The target was the J domain of diphthamide biosynthesis protein 4 from Gibberella zeae: THYQVLNITSALLDTQHDSTPLIKRAYHRALLRNHPDKVANSDPSSVFFTVDQITTALNVLSSPSARVAYDAAL

The starting binder was this antibody Fv: VH: QVQLVQSGAEVKKPGASVKVSCKAFGYTFTSSVIHWVRQAPGQGLEWVGWIVPKNGRTNYAQKFQGRVTMTRDTSISTAYMELSRLRSDDTAVYYCARRAVEVDSGIFDVYWGQGTMVTVSS VL: DIQMTQSPSSVSASVGDRVTIACRASQSISISLNWYQQRPGKAPQLLIYAASFLVSGVPSRFSGSGSGTDFTLTINSLQPEDFATYYCQQVSTLTVTFGGGTKLEIK

Predicted structure:
């Protein structure tokens, strides 16, 4: 899920008056967590997300209408 | 304070080999990939390869396959780059660089060694 | 390997000008692009990573944009200390490629 990609929960987002700063910080951390140097320094069995997956998760979860549609389809 | 200290300048003849060292201070040596980058006089930056100090895994630019060997000694926090069958167009400053990726603090930066001039001349 | 083409190869500008430097990748690298500044006689310094994230301590007059294959570095209100060569670097794969560099000369 987009929540797994950004390593956040819908419950956490729902505690925020404006969730945009939290989602942007999660996006930044996800980019660092999945950086090629981290991939190179990791166990071959480790699972990583692509930059496209991370950017999509940001765009969906930071748009209120897109998030509502996404959550409804889960 | 993060610091990378490289070995001194080298003058070599064509056909010889050179081994440049890069000693790391101020961070856990096995936590980061070490990159090697060179720059010929008046020219741009050229990536040579990287080494994973944790396990010794390497990846080299295609241009250097078969001529470069990167190693490390974790007991002294030191990375090495050896370039063989030297020719005059290998004359360059060779840098080691640590790319620091600190997820929780949101820090991404690059720490460079001071550079090692390798001159290849007859 | 992914090829990185920078343009222009050099540019002359005055203090206070706005300067834009372009970098093009031979295939999509999404946002996996870094920008470096190198002053004469010094090691390079990272300015921007992931196309648009400014490294801590880098002045806010620097900014980056782009995704896919086309990227730009912008310097607003050019300062004398910005005289340097600028390099883009792709990091989308386990290999790394630098652009050819753009030399910024201050009039």

H: and L: mark the binder's heavy and light chains, each numbered sequentially, and unprefixed residues belong to the target. All structures and binding outcomes here were computed, and none was measured.

The site was mostly helical. CDR-H3 lay across Arg29, Leu32, Arg33, His35 and Lys38, while Asp37 made a salt bridge with H:Arg99 and a hydrogen bond with H:His35. CDR-H1 and CDR-H2 together covered Ala40 and Asn41, and the light chain met Tyr27, His28, Leu31 and Val51. Each design was compared with the parent sequence, meaning the best one up to that point.

The first design combined H:S31H, H:W50V and H:R57Y. H:Ser31 had made a backbone hydrogen bond to Asn41, H:Trp50 had rested on Ala40, and H:Arg57 had hydrogen-bonded to the Ala40 backbone. Introducing these substitutions was predicted to leave binding intact, and the parent stayed. The histidine kept the backbone bond, while the valine and tyrosine made no lasting contact. L:Leu94 now met Ala40, which may have compensated.

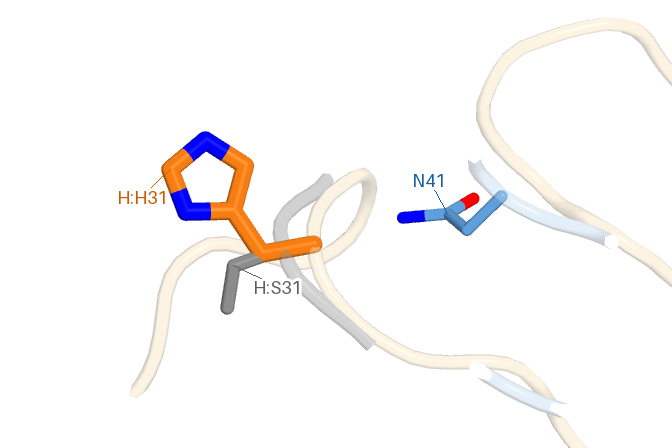
H:S31H beside Asn41, with the old side chain gray, the new one orange and the target blue. Dashes in these pictures mark polar contacts in a single prediction; some don't hold up in repeat predictions, and the text doesn't count them.

Next came H:S31G and H:V52T, replacing that same serine and a valine that lay against Ala40 and Asn41. In this variant, modelled binding was about as strong as in the parent, which was retained. Threonine, close to valine in shape, kept its contacts. Glycine only grazed Asn41 and L:Ser30 left Val51, suggesting that neither original interaction was essential.

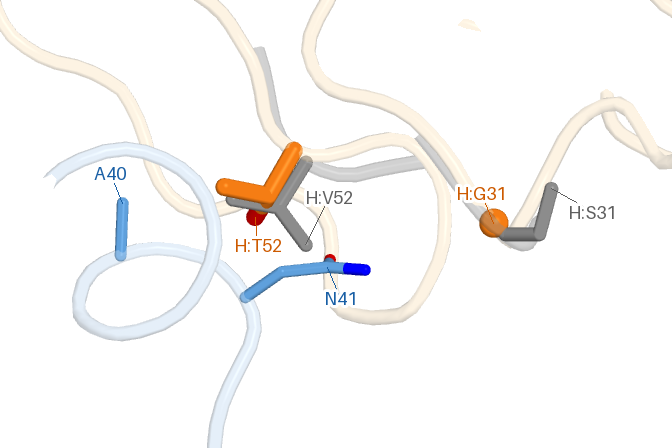
H:V52T and H:S31G with Ala40 and Asn41.

L:S92Y changed a CDR-L3 serine that had no consistent target contact. Where it was made, predicted affinity was preserved, and the parent stood. The tyrosine hydrogen-bonded to Asp52, but L:Ser30 came off Val51, possibly cancelling any gain.

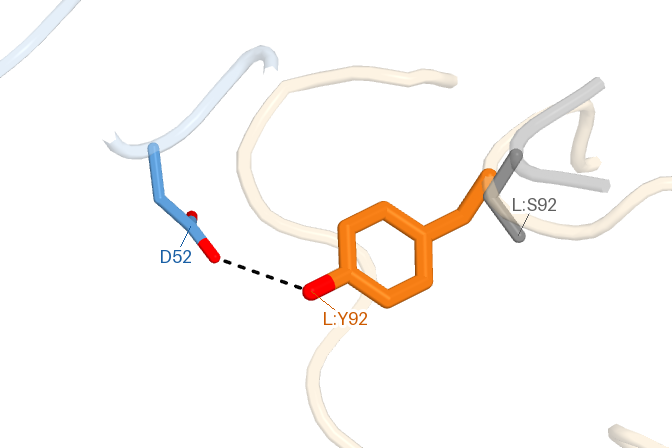
L:S92Y with Asp52.

H:V103I, H:D104E and L:Y49K were tried together. H:Val103 had sat against Arg29, Leu32 and Arg33, H:Asp104 had brushed Arg29, and the framework residue L:Tyr49 had both packed against and hydrogen-bonded to His28. With this variant, binding was expected to decrease, so it was dropped. No reliable bound arrangement emerged, so contacts could not explain the loss or assign it to one substitution.

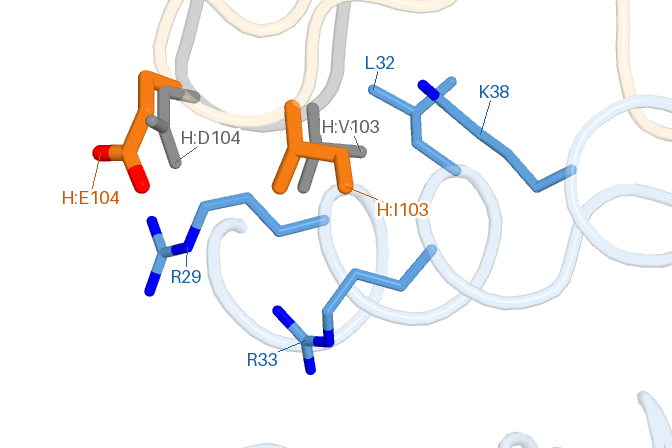
H:V103I and H:D104E with Arg29, Leu32, Arg33 and Lys38.

L:Y49F removed the hydroxyl from the tyrosine at His28, and the accompanying L:L94Y replaced a leucine that skimmed Pro36. The pair neither helped nor hurt computed binding and was not kept. Phenylalanine lost the hydrogen bond but lay against His28 and Leu32, perhaps an even trade. L:Tyr94 found no stable partner, and L:Ser30 lost Val51.

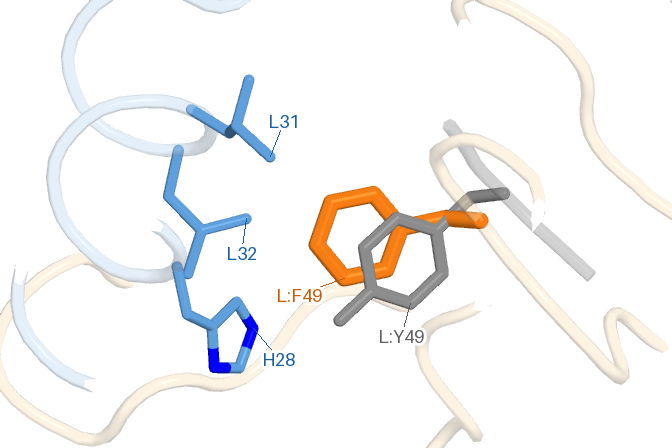
L:Y49F with His28, Leu31 and Leu32.

L:Y49S took away the ring that met His28 altogether. Under this substitution, predicted binding was essentially unaffected, and the parent remained. Serine hardly reached His28, while L:Leu94 settled against Pro36. Apparently neither the ring nor its hydrogen bond was required.

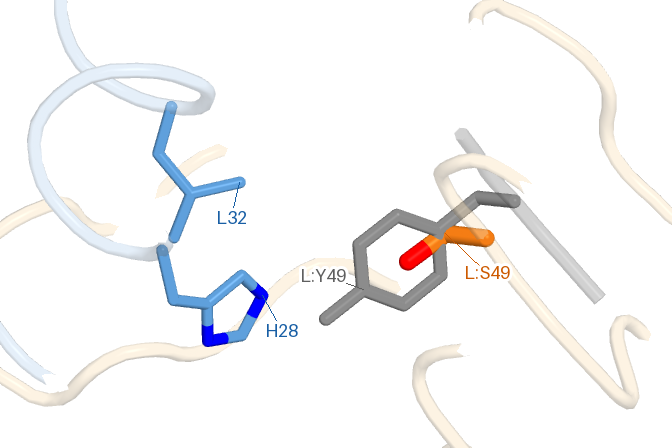
L:Y49S with His28 and Leu32.

H:D104E, now alone, lengthened the acidic residue that brushed Arg29. Introducing it was predicted to leave binding about where it was, so it was not carried forward. The glutamate residue made a backbone hydrogen bond to Arg29 but no salt bridge, which may be why the extra reach bought nothing.

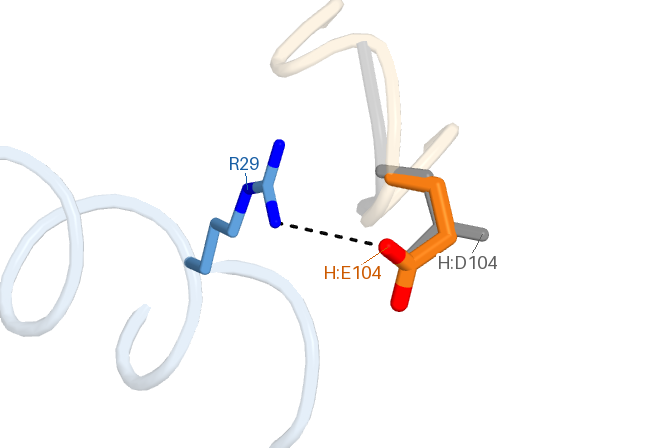
H:D104E with Arg29.

Another design joined H:V52N, at the valine against Ala40 and Asn41, with L:V91I and L:T93W, at residues lightly touching Pro36. In this variant, the modelled bond with the target was weaker than in the parent, and it was set aside. The complex could not be placed with confidence, leaving the cause unresolved.

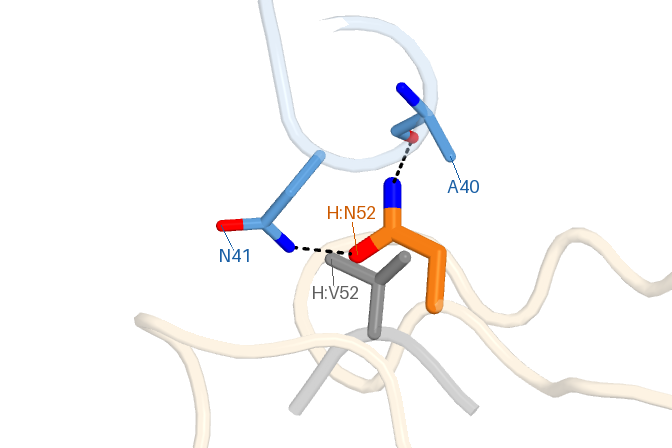
H:V52N with Ala40 and Asn41.

H:V101I enlarged a CDR-H3 valine that nestled against Leu32, His35 and Lys38 and made a backbone hydrogen bond to Lys38. Where it was made, predicted affinity climbed, and this became the parent sequence. Isoleucine kept the same partners and the backbone bond. It is beta-branched like valine, so its extra carbon probably filled the space more snugly without disturbing the loop.

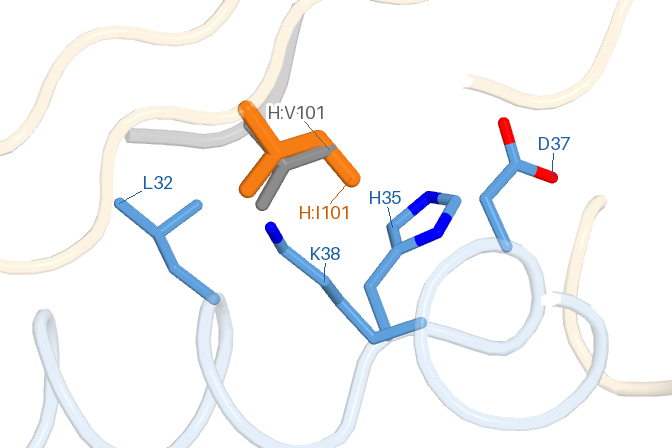
H:V101I with Leu32, His35, Asp37 and Lys38.

On that parent, L:V91I altered a valine in marginal contact with His35 and Pro36. Binding was expected to stay level, and the substitution was not adopted. Isoleucine did pack against His35, but that alone seemed to add little.

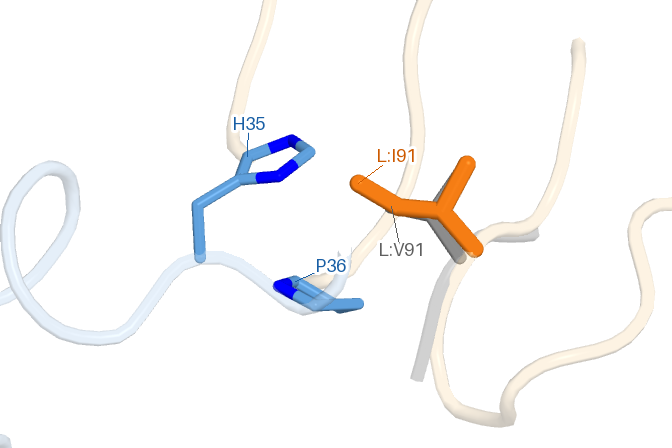
L:V91I with His35 and Pro36.

H:R99Y, H:I101V and L:V96S followed. H:Arg99 had supplied the salt bridge to Asp37, H:Ile101 had contacted Leu32, His35 and Lys38, and L:Val96 had no regular partner. The combination hurt computed binding and was discarded. Tyrosine still lay against Asp37 but could not pair with its charge. H:Val101 kept its position's contacts, L:Ser96 gained none, and H:Phe108 lost Leu32. The missing salt bridge was a plausible cause, though the design also undid the favorable isoleucine.

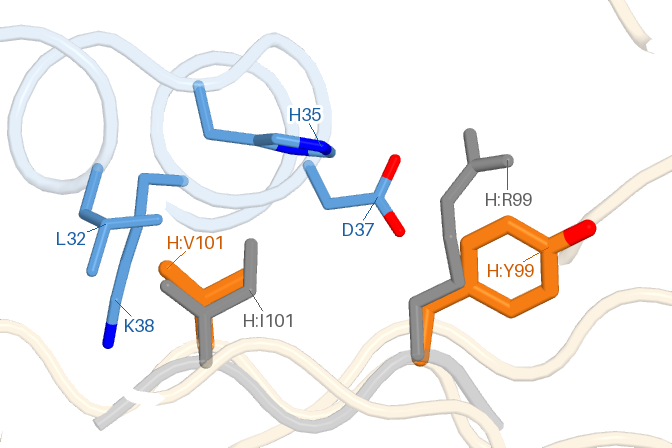
H:I101V and H:R99Y with Leu32, His35, Asp37 and Lys38.

L:I31V was then paired with L:S92Y. L:Ile31 had leaned on the target's Leu31 and Val51, while L:Ser92 still lacked a steady contact. Under this pair, predicted binding was better, and it became the parent. Valine only skimmed Tyr27, Leu31 and Val51, but the tyrosine both hydrogen-bonded to Asp52 and packed against Val51. Since L:S92Y alone had been neutral in the starting sequence, the smaller neighbor may have let the ring settle, although L:I31V was never tested separately.

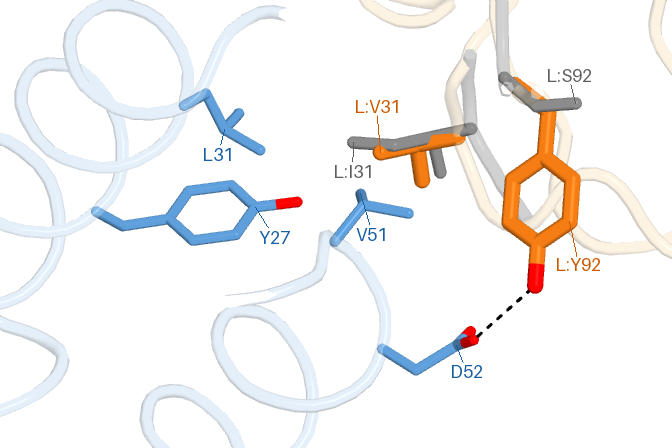
L:I31V and L:S92Y with Tyr27, Leu31, Val51 and Asp52.

The next design carried L:S30E, L:V31E and L:F53L. L:Ser30 had rested on Val51, L:Val31 had grazed Tyr27, Leu31 and Val51, and L:Phe53 had covered Tyr27, His28 and Leu31. Introducing these was predicted to lower binding sharply, so the parent stayed. L:Glu30 hydrogen-bonded to the backbone of Val51 and Asp52, and L:Glu31 to Thr55, but both put negative charge near Asp52. L:Tyr92 lost Val51 and Asp52, and L:Leu53 held only His28. Repulsion and lost aromatic packing probably outweighed the new bonds.

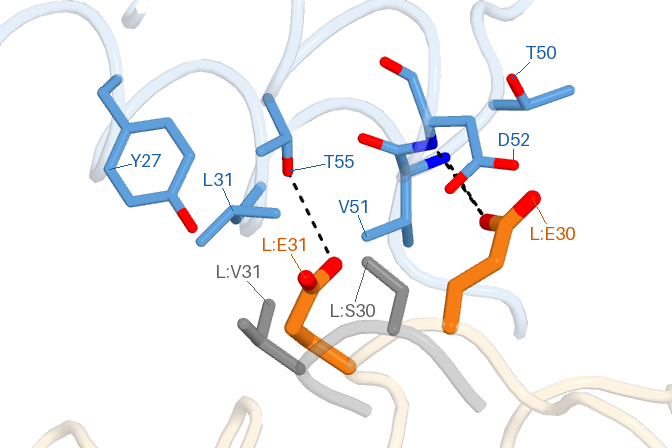
L:S30E and L:V31E with Tyr27, Leu31, Thr50, Val51, Asp52 and Thr55.

H:F108Y, L:F53Y and L:V91I were made together. H:Phe108 had lain against Leu32 and His35, L:Phe53 against Tyr27, His28 and Leu31, and L:Val91 had just reached His35 and Pro36. In this variant, modelled binding was stronger, making it the new parent. H:Tyr108 kept its packing and added a hydrogen bond to His35, which L:Ile91 also contacted. L:Tyr53 held Tyr27 and His28 but not Leu31, and H:His35 gained packing against Asp37. Fuller engagement of the target's His35 was a likely reason, but L:V91I alone had been neutral and neither tyrosine was isolated.

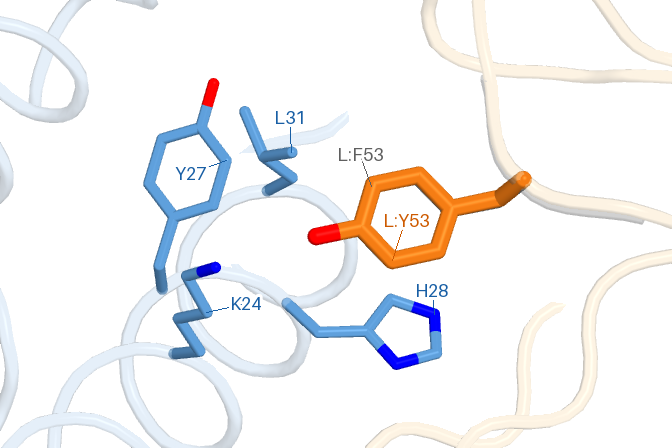
L:F53Y with Lys24, Tyr27, His28 and Leu31.

H:I107W replaced a CDR-H3 isoleucine at the fringe of Leu32. Where it was made, predicted affinity was preserved, and the parent was kept. Tryptophan touched Leu32 just as faintly, so its added bulk presumably lay outside the interface.

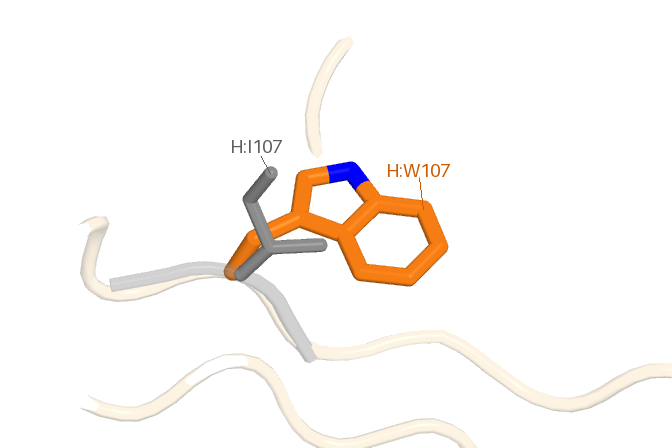
H:I107W, with no target residue close enough to be drawn.

The best design overall carried H:V101I, H:F108Y, L:I31V, L:F53Y, L:V91I and L:S92Y. Its interface was confidently modelled, and it was predicted to bind far better than the start.

Its sequence was: VH: QVQLVQSGAEVKKPGASVKVSCKAFGYTFTSSVIHWVRQAPGQGLEWVGWIVPKNGRTNYAQKFQGRVTMTRDTSISTAYMELSRLRSDDTAVYYCARRAIEVDSGIYDVYWGQGTMVTVSS VL: DIQMTQSPSSVSASVGDRVTIACRASQSISVSLNWYQQRPGKAPQLLIYAASYLVSGVPSRFSGSGSGTDFTLTINSLQPEDFATYYCQQIYTLTVTFGGGTKLEIK

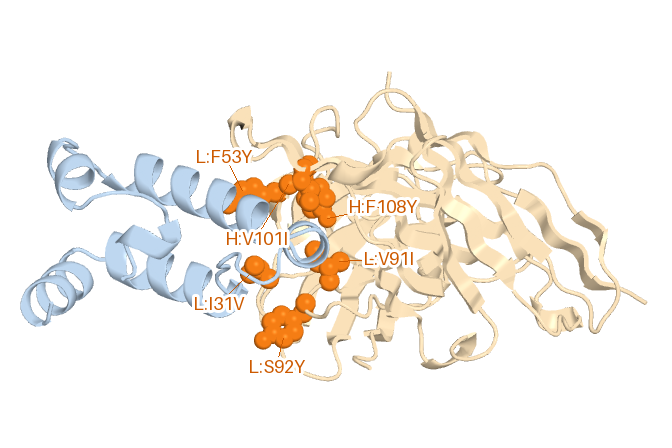
The final complex, with the target pale blue, the binder pale orange and side chains that differ from the start as orange spheres.

For this target, the predictions favored close hydrophobic packing around Leu32 and His35. The clearest evidence was for isoleucine over valine at H:101, with H:Val103 alongside. Tyrosine at H:108, able to both pack against and hydrogen-bond to His35, was favored as part of a set with L:Ile91 and L:Tyr53, whose ring lay over Tyr27 and His28. Asp37 appeared best served by a positive charge at H:99, with H:His35 as a hydrogen-bonding partner. At Val51 and Asp52, the preferred pairing was tyrosine at L:92 with a compact valine at L:31.

The predictions were tolerant of the changes tried at H:31, H:50, H:57 and H:107, of H:D104E alone, and of phenylalanine or serine at L:49. They argued against designs that removed H:Arg99, and most strongly against acidic residues at L:30 and L:31, next to Asp52, combined with loss of the ring at L:53. An added hydrogen bond alone was not enough to improve predicted binding.